# Nanobody mutations against a Streptococcus DNA-entry nuclease

Target, DNA-entry nuclease from Streptococcus (possibly one domain of it): MRKEEIFRLLGVSDETELESLLDYKSVEYADVITEENYFIINRETSKYGIPSIERSGFDIKKHKLLELSMDLNKQPYICEAYLTGESLDTLGSKKRKKLKDPVNWECVASDIFAKKYFHRGHIIGHSLANELVRNIYNKNKKILFVQTAWSNINLQRLNYYSQSYFENMLEEIIKNGKNILYKSKLIYKTKIDKIPIGIQIQAISIDEELSINVFIPNVSPGISIDYTEGKITRLE

Starting nanobody, numbered sequentially along the chain: QVQLVETGGGLVQPGGSLRLSCTASGFTIKGLPLTWYRQAPGKQRELVAVIPGKGGNENYTDSVRGRFTISRDNTKNMVYLQMNSLKPEDTAVYYCNVGFLLSWGQGTQVTVSS

Backbone model:
């Protein structure tokens, strides 16, 4: 899916409008490299793309959930975490409890055609932070949001550069011995939107050698999303 | 300390070939996406090729598709760019990156000129 199609599906006119909604304006857009995929990577993250985290009073050797918030409309909003090797999913358990429905899930669940395009998305991935958020992961409305399958997972032919792709990248960085300051933010185009237009994921290693700053669009081939009303329209 | 070192650039005639290499040290590339970029004088750095860490296929910018091939050797901690049918517009400094390294290597100069 090309950049122009993604902007049209998001309802943004250009890169400048999209960047105005993001934290820290150092977002680099990659052109579509494939016929089937588009994603946004910030390749030249400035230090201003680093999550601003007060370090007073926390142990830099221990993982910690620093922020988990809702917006003024009680929708999931920001997750900030300090991640170490102890944060990763060490067991890879396949016995998961049933996920609770995200805020506004009824918008997509009431239409059987629309429902197949959506997942219960997570503001912070299981593989990356399971040991940090184990007790709340499947039940906390601050963690769950309405997300397209295309945005959420790496499907071989549909989207190689999904949220799970970048979370797996961060997992490999942590396995390489880096401790990470992580921030994700759900981007709502307007304050009344029921569904976010995407998720911004920012991370930096404590040694400042490695960082990402990416925007992952909440779109799917084959549908249009009215993010304000939560209405799904099938595309021909 | 994380470092990426690019080698294999040089002067070549139009229609010629070069193979670029990138050696990573201070971390293991297995499971990570690897990217080649290039920067011509007075221009912004542009993406050339991507090889995913897990699943999926290699991808290329349109101007190099069918001429360039990205590959990796996880056991040697290396990534490669095979460049065939080189054109004068391919003249640039070429860089590799893992998609999140804040610093860049020195790069390797490729010059395509008669």
């Amino acid at each position: 899916m090309r950049k122009e199609e993604i902007f049209r599906l998001l309802g943004v006119s250009d890169e400048t409008e999209l960047e105005s909604l993001l934290d820290y304006k150092s977002v680099e857009y990659a052109d579509v490299i494939t016929e089937e995929n588009y994603f946004i990577i910030n390749r030249e993250t400035s230090k201003y793309g680093i999550p601003s985290i007060e370090r007073s009073g926390f142990d830099i050797k221990k993982h910690k959930l620093l922020e988990l918030s809702m917006d003024l409309n009680k929708q999931p909003y920001i997750c900030e975490a300090y991640l170490t090797g102890e944060s990763l999913d060490t067991l890879g358990s396949k016995k998961r409890k049933k996920l609770k429905d995200p805020v506004n899930w009824e918008c997509v669940a009431s239409d059987i055609f629309a429902k197949k395009y959506f997942h219960r998305g997570h503001i912070i991935g299981h593989s990356l932070a399971n040991e940090l958020v184990r007790n709340i992961y499947n039940k906390n409305k601050k963690i769950l949001f309405v997300q397209t399958a295309w945005s959420n997972i790496n499907l071989q032919r549909l989207n190689y550069y999904s949220q799970s792709y970048f979370e797996n990248m961060l997992e490999e960085i942590i396995k390489n011995g880096k401790n990470i300051l992580y921030k994700s933010k759900l981007i709502y185009k307007t304050k009344i939107d029921k569904i976010p237009i995407g998720i911004q994921i920012q991370a930096i290693s404590i040694d400042e050698e490695l960082s990402i700053n990416v925007f992952i669009p909440n779109v799917s081939p084959g549908i249009s999303i009215d993010y304000t009303e939560g209405k799904i329209t099938r595309l021909e | 300390q994380v470092q990426l070192v690019e080698t294999g650039g040089g002067l070549v005639q139009p229609g010629g070939s070069l193979r670029l290499s990138c050696t990573a040290s201070g971390f293991t590339i297995k499971g990570l996406p690897l990217t080649w970029y290039r920067q011509a004088p007075g221009k912004q750095r542009e993406l050339v090729a991507v090889i995913p860490g897990k699943g999926g296929n290699e991808n290329y910018t349109d101007s190099v598709r069918g001429r360039f091939t990205i590959s990796r050797d996880n056991t040697k901690n290396m990534v490669y760019l095979q460049m065939n049918s080189l054109k004068p517009e391919d003249t640039a400094v070429y860089y590799c990156n893992v998609g999140f390294l804040l610093s860049w290597g020195q790069g390797t100069q490729v010059t395509v000129s008669s």

All structures and effects on binding here were computed predictions, not measurements.

## P33Y + G56E + N59H

The P33Y + G56E + N59H design's predicted engagement with the target faded sharply, so the starting sequence remained the template. In the template, CDR1 Pro33 lay against the target's helical Tyr165 and Met169, while in CDR2, Gly56 grazed target Tyr160 and Asn59 met target Ile33 and Thr34. The variant could not be placed reliably. A bulky tyrosine may have crowded the helix, but no mutation was isolated.

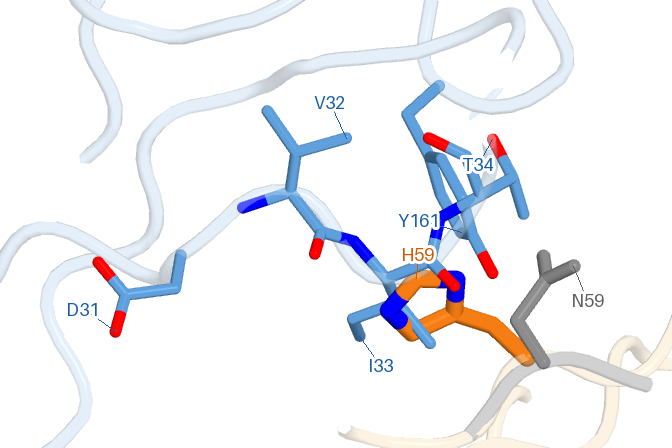
N59H laid onto the template's pose near target Ile33, Thr34 and Tyr161, with the old side chain gray, the new one orange and target residues blue. Each close-up shows one of several predicted models, with close polar atoms joined by dashes; the text goes by what most predictions agree on, which may be fewer bonds.

## F27Y + G55D + N97Q

The predicted effect of F27Y + G55D + N97Q was stronger binding, and this design became the template. In CDR1, Tyr27 kept phenylalanine's contact with target Asn176 and added Lys178 and Leu210, a partly polar patch plausibly suited to a hydroxyl-bearing ring. CDR2 Asp55 brushed target Asn154 and Tyr160, where glycine had made no lasting contact. CDR3 Gln97 gave up asparagine's hydrogen bond to target Arg43. The gain could not be assigned to one mutation.

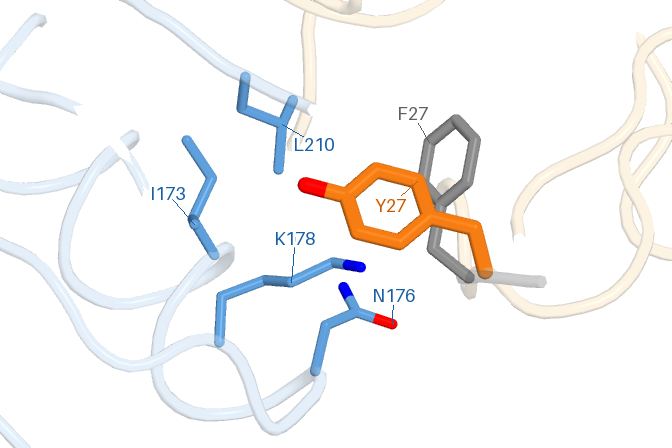
F27Y beside target Ile173, Asn176, Lys178 and Leu210.

## P52Q

Relative to the template, P52Q made the nanobody a better predicted binder and was carried forward. Pro52 in CDR2 had no consistent contact. Glutamine rested against target Tyr160 and Tyr165 and hydrogen-bonded to Tyr161 and Tyr165, while the binder's Asp55 gained a hydrogen bond to target Tyr160. A flexible side chain ending in an amide apparently suited these tyrosines, which offer both rings and polar groups.

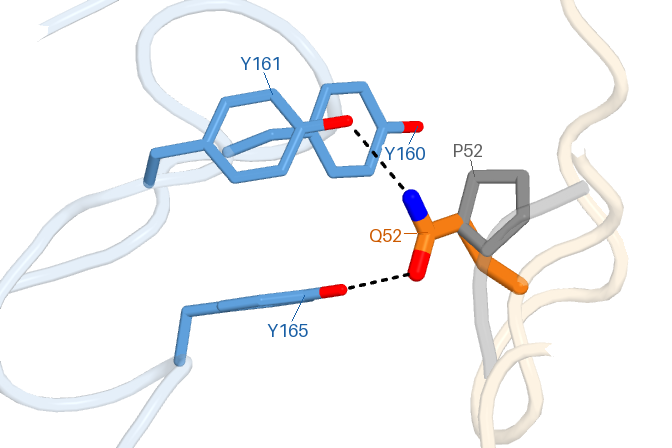
P52Q among target Tyr160, Tyr161 and Tyr165.

## N57H

Judged against the template, N57H conferred essentially no change in predicted binding and was not kept. The CDR2 histidine preserved asparagine's contact with target Tyr160 and also reached Arg157. The binder's Gly99 formed a backbone hydrogen bond to target Arg43, but these additions brought no evident benefit.

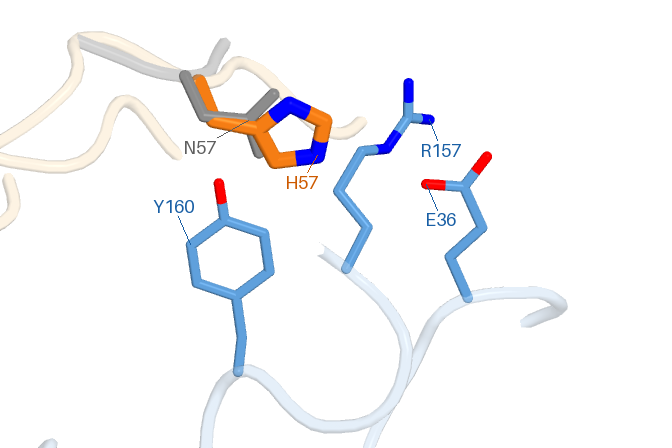
N57H near target Glu36, Arg157 and Tyr160.

## Y27S + K54R + D55K

For Y27S + K54R + D55K, the computed verdict was a large loss, and the template stood. No dependable pose emerged. Serine removed the ring that had covered target Asn176, Lys178 and Leu210. Lysine replaced the aspartate bonded to target Tyr160, possibly bringing positive charge too near Arg157. The binder's Lys54 had only skimmed target Asn168. Each mutation's share of the loss remained unknown.

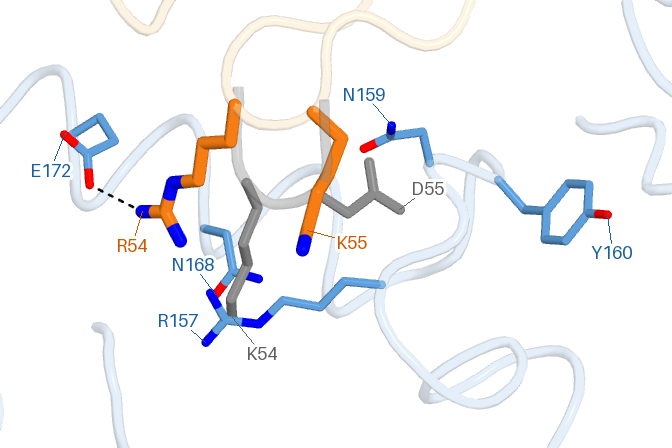
K54R + D55K near target Arg157, Tyr160, Asn168 and Glu172.

## G31Y + F100L + L102M

The G31Y + F100L + L102M mutations seemed to hurt predicted binding and were dropped. CDR1 Tyr31 settled against target Glu172, which glycine had hardly reached. In CDR3, Met102 reproduced leucine's contacts with target Glu209, Leu210 and Ser211. Leu100 kept target Met169 and Ile212 and added Ile173, Leu210 and Ser211, but lost Phe166. That missing aromatic pairing may have mattered, though it was not tested alone.

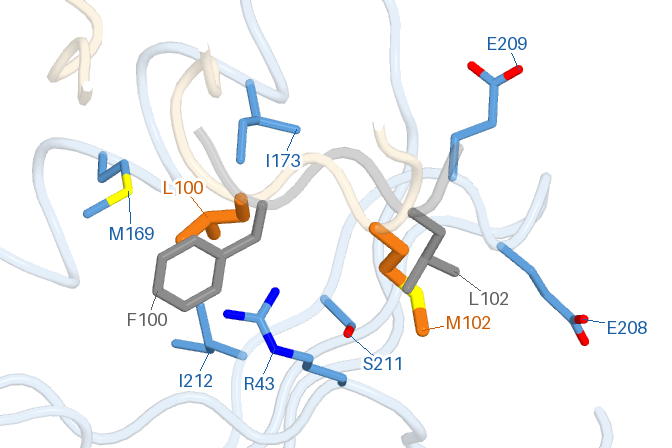
F100L + L102M near target Met169, Ile173, Glu209, Ser211 and Ile212.

## P33A

The P33A design's modelled engagement fell steeply, leaving the template in place. Alanine touched target Tyr165 instead of Met169, and the pose shifted. The binder's Thr28 lost its backbone hydrogen bond to target Asn176, and its Gln52 came away from target Tyr165. Proline's compact, rigid ring probably held CDR1 in a shape that let both loops sit well.

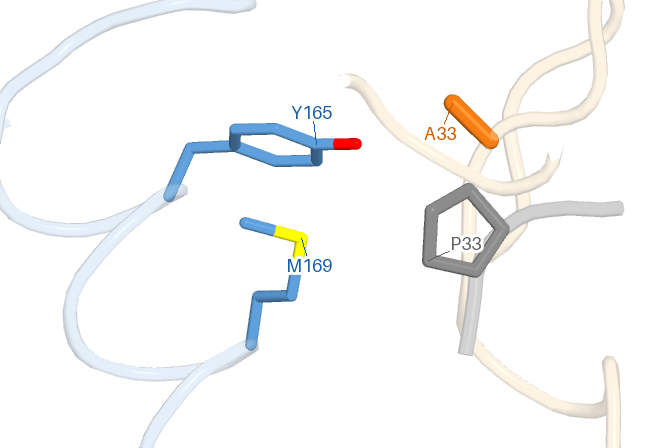
P33A beside target Tyr165 and Met169.

## Y27W + P33I + L101M

The predicted effect of Y27W + P33I + L101M was much weaker binding, and none was retained. The mutations enlarged the ring facing target Asn176, Lys178 and Leu210, replaced the proline on Met169, and changed the CDR3 leucine against Glu209 and Leu210. With no credible pose, contacts could not explain the result, although losing the proline fitted the earlier failures at that position.

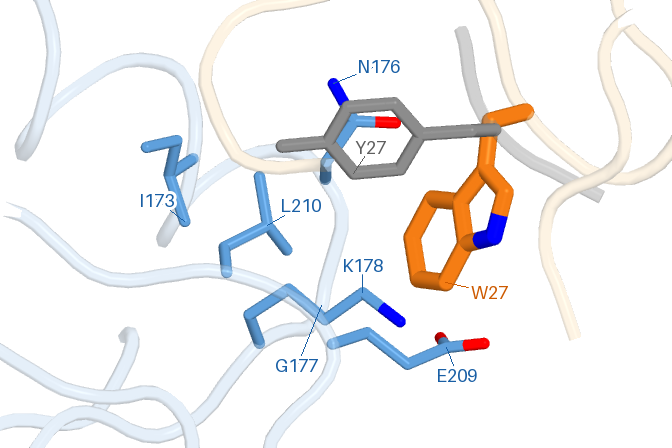
Y27W laid onto the template's pose near target Asn176, Lys178, Glu209 and Leu210.

## T28I + L102D + S103D

Relative to the template, T28I + L102D + S103D made a far poorer predicted binder and was discarded. Ile28 preserved the backbone hydrogen bond to target Asn176. Asp102 kept its backbone bond to target Glu209 but lost leucine's packing along Glu209, Leu210 and Ser211. Asp103 put negative charge close to that glutamate, which serine had only brushed, and the binder's Val2 lost its hold on it too. Repulsion and lost packing were both plausible causes.

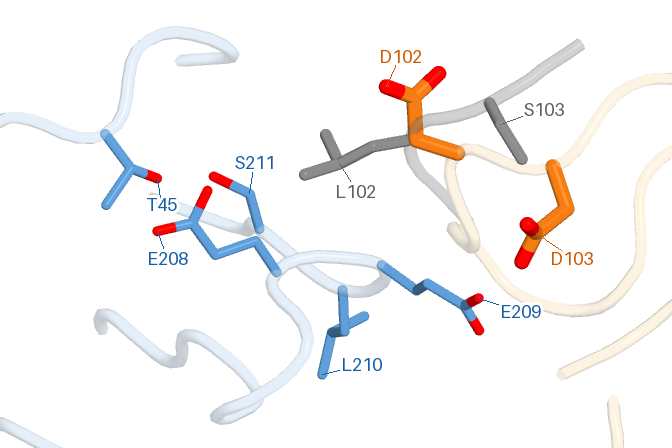
L102D + S103D near target Glu208, Glu209, Leu210 and Ser211.

## N57H + G99Y + L102R

Judged against the template, N57H + G99Y + L102R conferred improved predicted binding and became the new template. Arg102 kept the backbone bond to target Glu209 and added hydrogen bonds to Ser211 and the backbone of Glu44 and Thr45. Its long, positive side chain seemed suited to these acidic surroundings. CDR3 Tyr99 lightly touched target Ile41, Tyr161, Tyr165 and Met169, where glycine had grazed only Met169. The binder's His57 and Tyr27 gained hydrogen bonds to target Arg157 and Glu209, respectively. Since N57H alone was neutral, the gain probably required at least one CDR3 mutation.

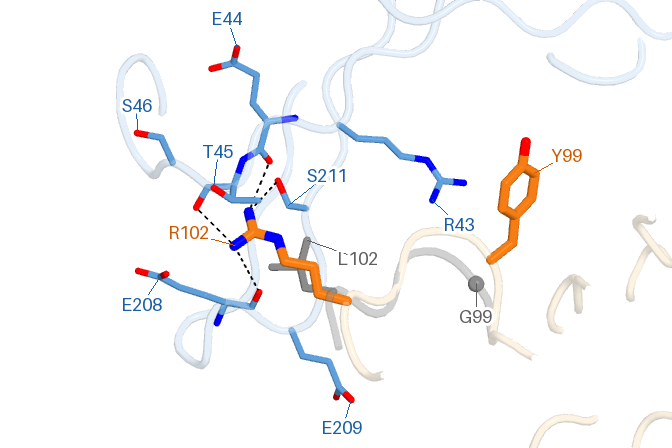
L102R + G99Y near target Arg43, Glu44, Thr45, Glu209 and Ser211.

## L32F

For L32F, the computed verdict was a loss, so the template kept its CDR1 leucine. Phenylalanine met the same target residues, Glu172 and Ile173, but hydrogen bonds from the binder's Tyr27 to target Glu209 and from its Thr28 to target Asn176 disappeared. The larger ring may have nudged the loop out of position.

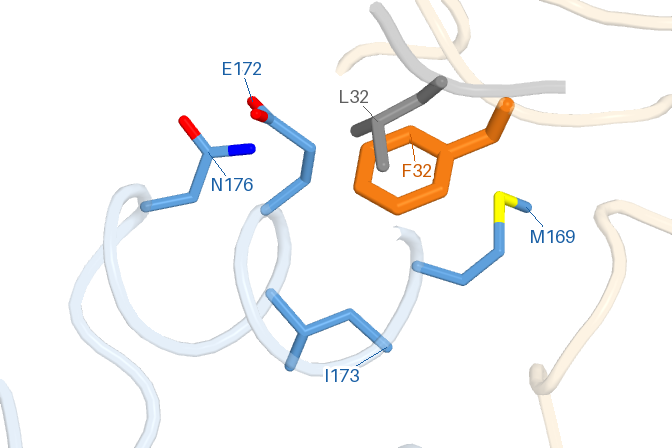
L32F beside target Met169, Glu172, Ile173 and Asn176.

## L101I

The L101I mutation seemed to hurt modelled binding and was not adopted. Leucine had spanned target Ile173, Glu209 and Leu210, whereas isoleucine touched only Leu210. The binder's Tyr27 again lost its hydrogen bond to target Glu209. As the two side chains are isomers, shape was the likely issue, with isoleucine branching closer to the backbone.

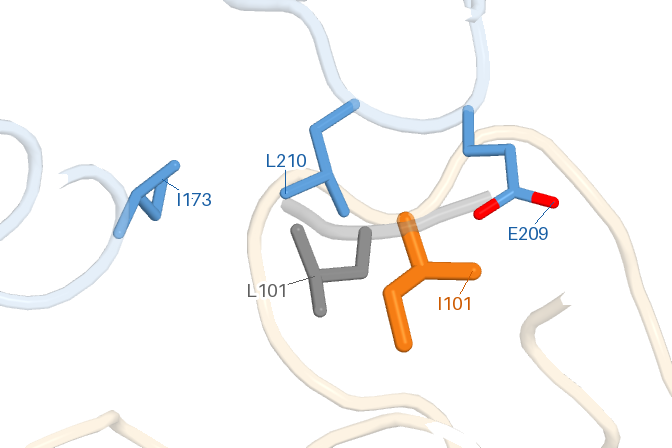
L101I beside target Ile173, Glu209 and Leu210.

## L101V

The L101V design's predicted engagement also faded, and the template was unchanged. Valine, shorter than leucine and branched like isoleucine, likewise retained only target Leu210. The binder's Phe100 picked up target Leu170 and Ile173, but its Tyr27 and Thr28 lost their hydrogen bonds. Both mutations at this position suggested that leucine's reach mattered.

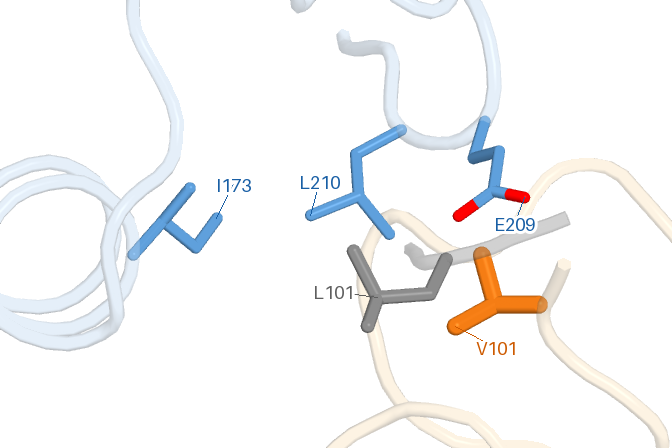
L101V beside target Ile173, Glu209 and Leu210.

## D55G

The predicted effect of D55G was neither stronger nor weaker binding, and the template retained aspartate. Glycine gave up a salt bridge to target Arg157 and a hydrogen bond to Tyr160. The contacts did not explain why this cost so little; perhaps water competed well for those polar groups.

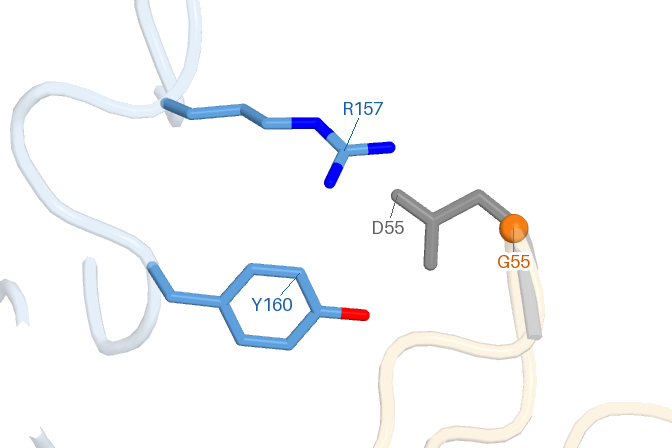
D55G near target Arg157 and Tyr160.

## L32F + P33A + Q97N

Relative to the template, L32F + P33A + Q97N made a poorer predicted binder and was set aside. Phe32 added target Met169 to leucine's contacts, while Ala33 only skimmed Tyr165 and Met169. Neither glutamine nor asparagine at binder position 97 held a contact. As with L32F alone, the binder's Tyr27 and Thr28 lost their hydrogen bonds, again suggesting a disturbed CDR1.

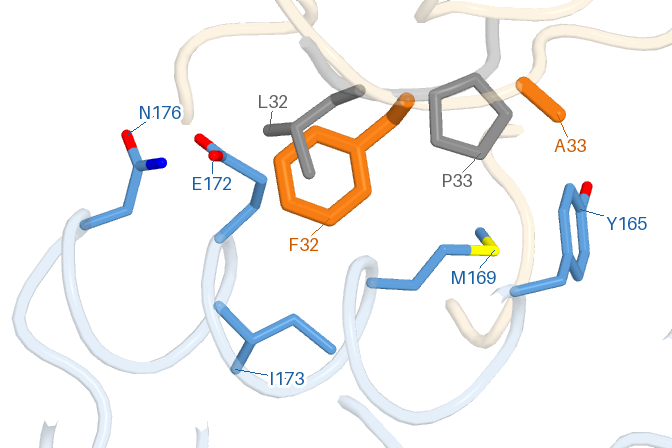
L32F + P33A near target Tyr165, Met169, Glu172, Ile173 and Asn176.

## The final design

The best design carried F27Y + P52Q + G55D + N57H + N97Q + G99Y + L102R. It was predicted to bind far better than the start, with moderate confidence in the modelled interface.

Final sequence: QVQLVETGGGLVQPGGSLRLSCTASGYTIKGLPLTWYRQAPGKQRELVAVIQGKDGHENYTDSVRGRFTISRDNTKNMVYLQMNSLKPEDTAVYYCQVYFLRSWGQGTQVTVSS

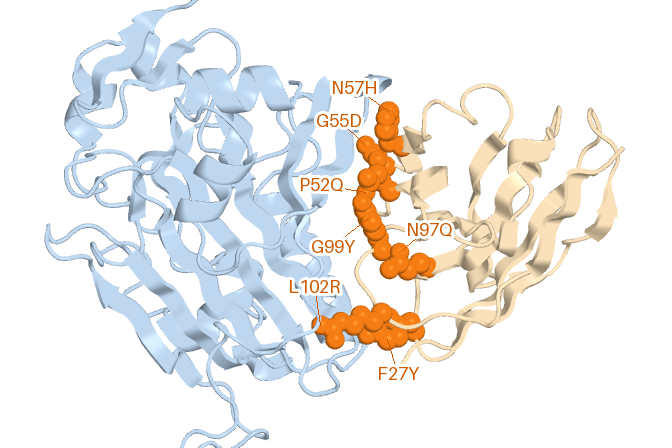
The whole final complex, with the target pale blue, the binder pale orange and side chains that differ from the start as orange spheres.

## What this target wants

The predictions favored closely fitted hydrophobic side chains along the target helix from Tyr165 to Asn176 and the neighbouring strand. Binder Leu32, Pro33 and Leu101 each outperformed the single replacements tried. Phe100, against target Phe166, Met169 and Ile212, also looked worth keeping, on less direct evidence.

Around that core, they favored hydrogen-bonding side chains. Binder Gln52, among target Tyr160, Tyr161 and Tyr165, gave the only gain isolated to one mutation. Tyr27 and Arg102, both engaging target Glu209, arrived in improved combinations. Binder positions 55 and 57 appeared more tolerant.

The predictions argued against replacing binder Pro33, enlarging Leu32 to phenylalanine, putting β-branched residues at 101 and, less conclusively, placing acidic residues at 102 and 103. Lost hydrogen bonds from binder Tyr27 to target Glu209 and from binder Thr28 to target Asn176 were recurring warning signs, even when new packing appeared elsewhere.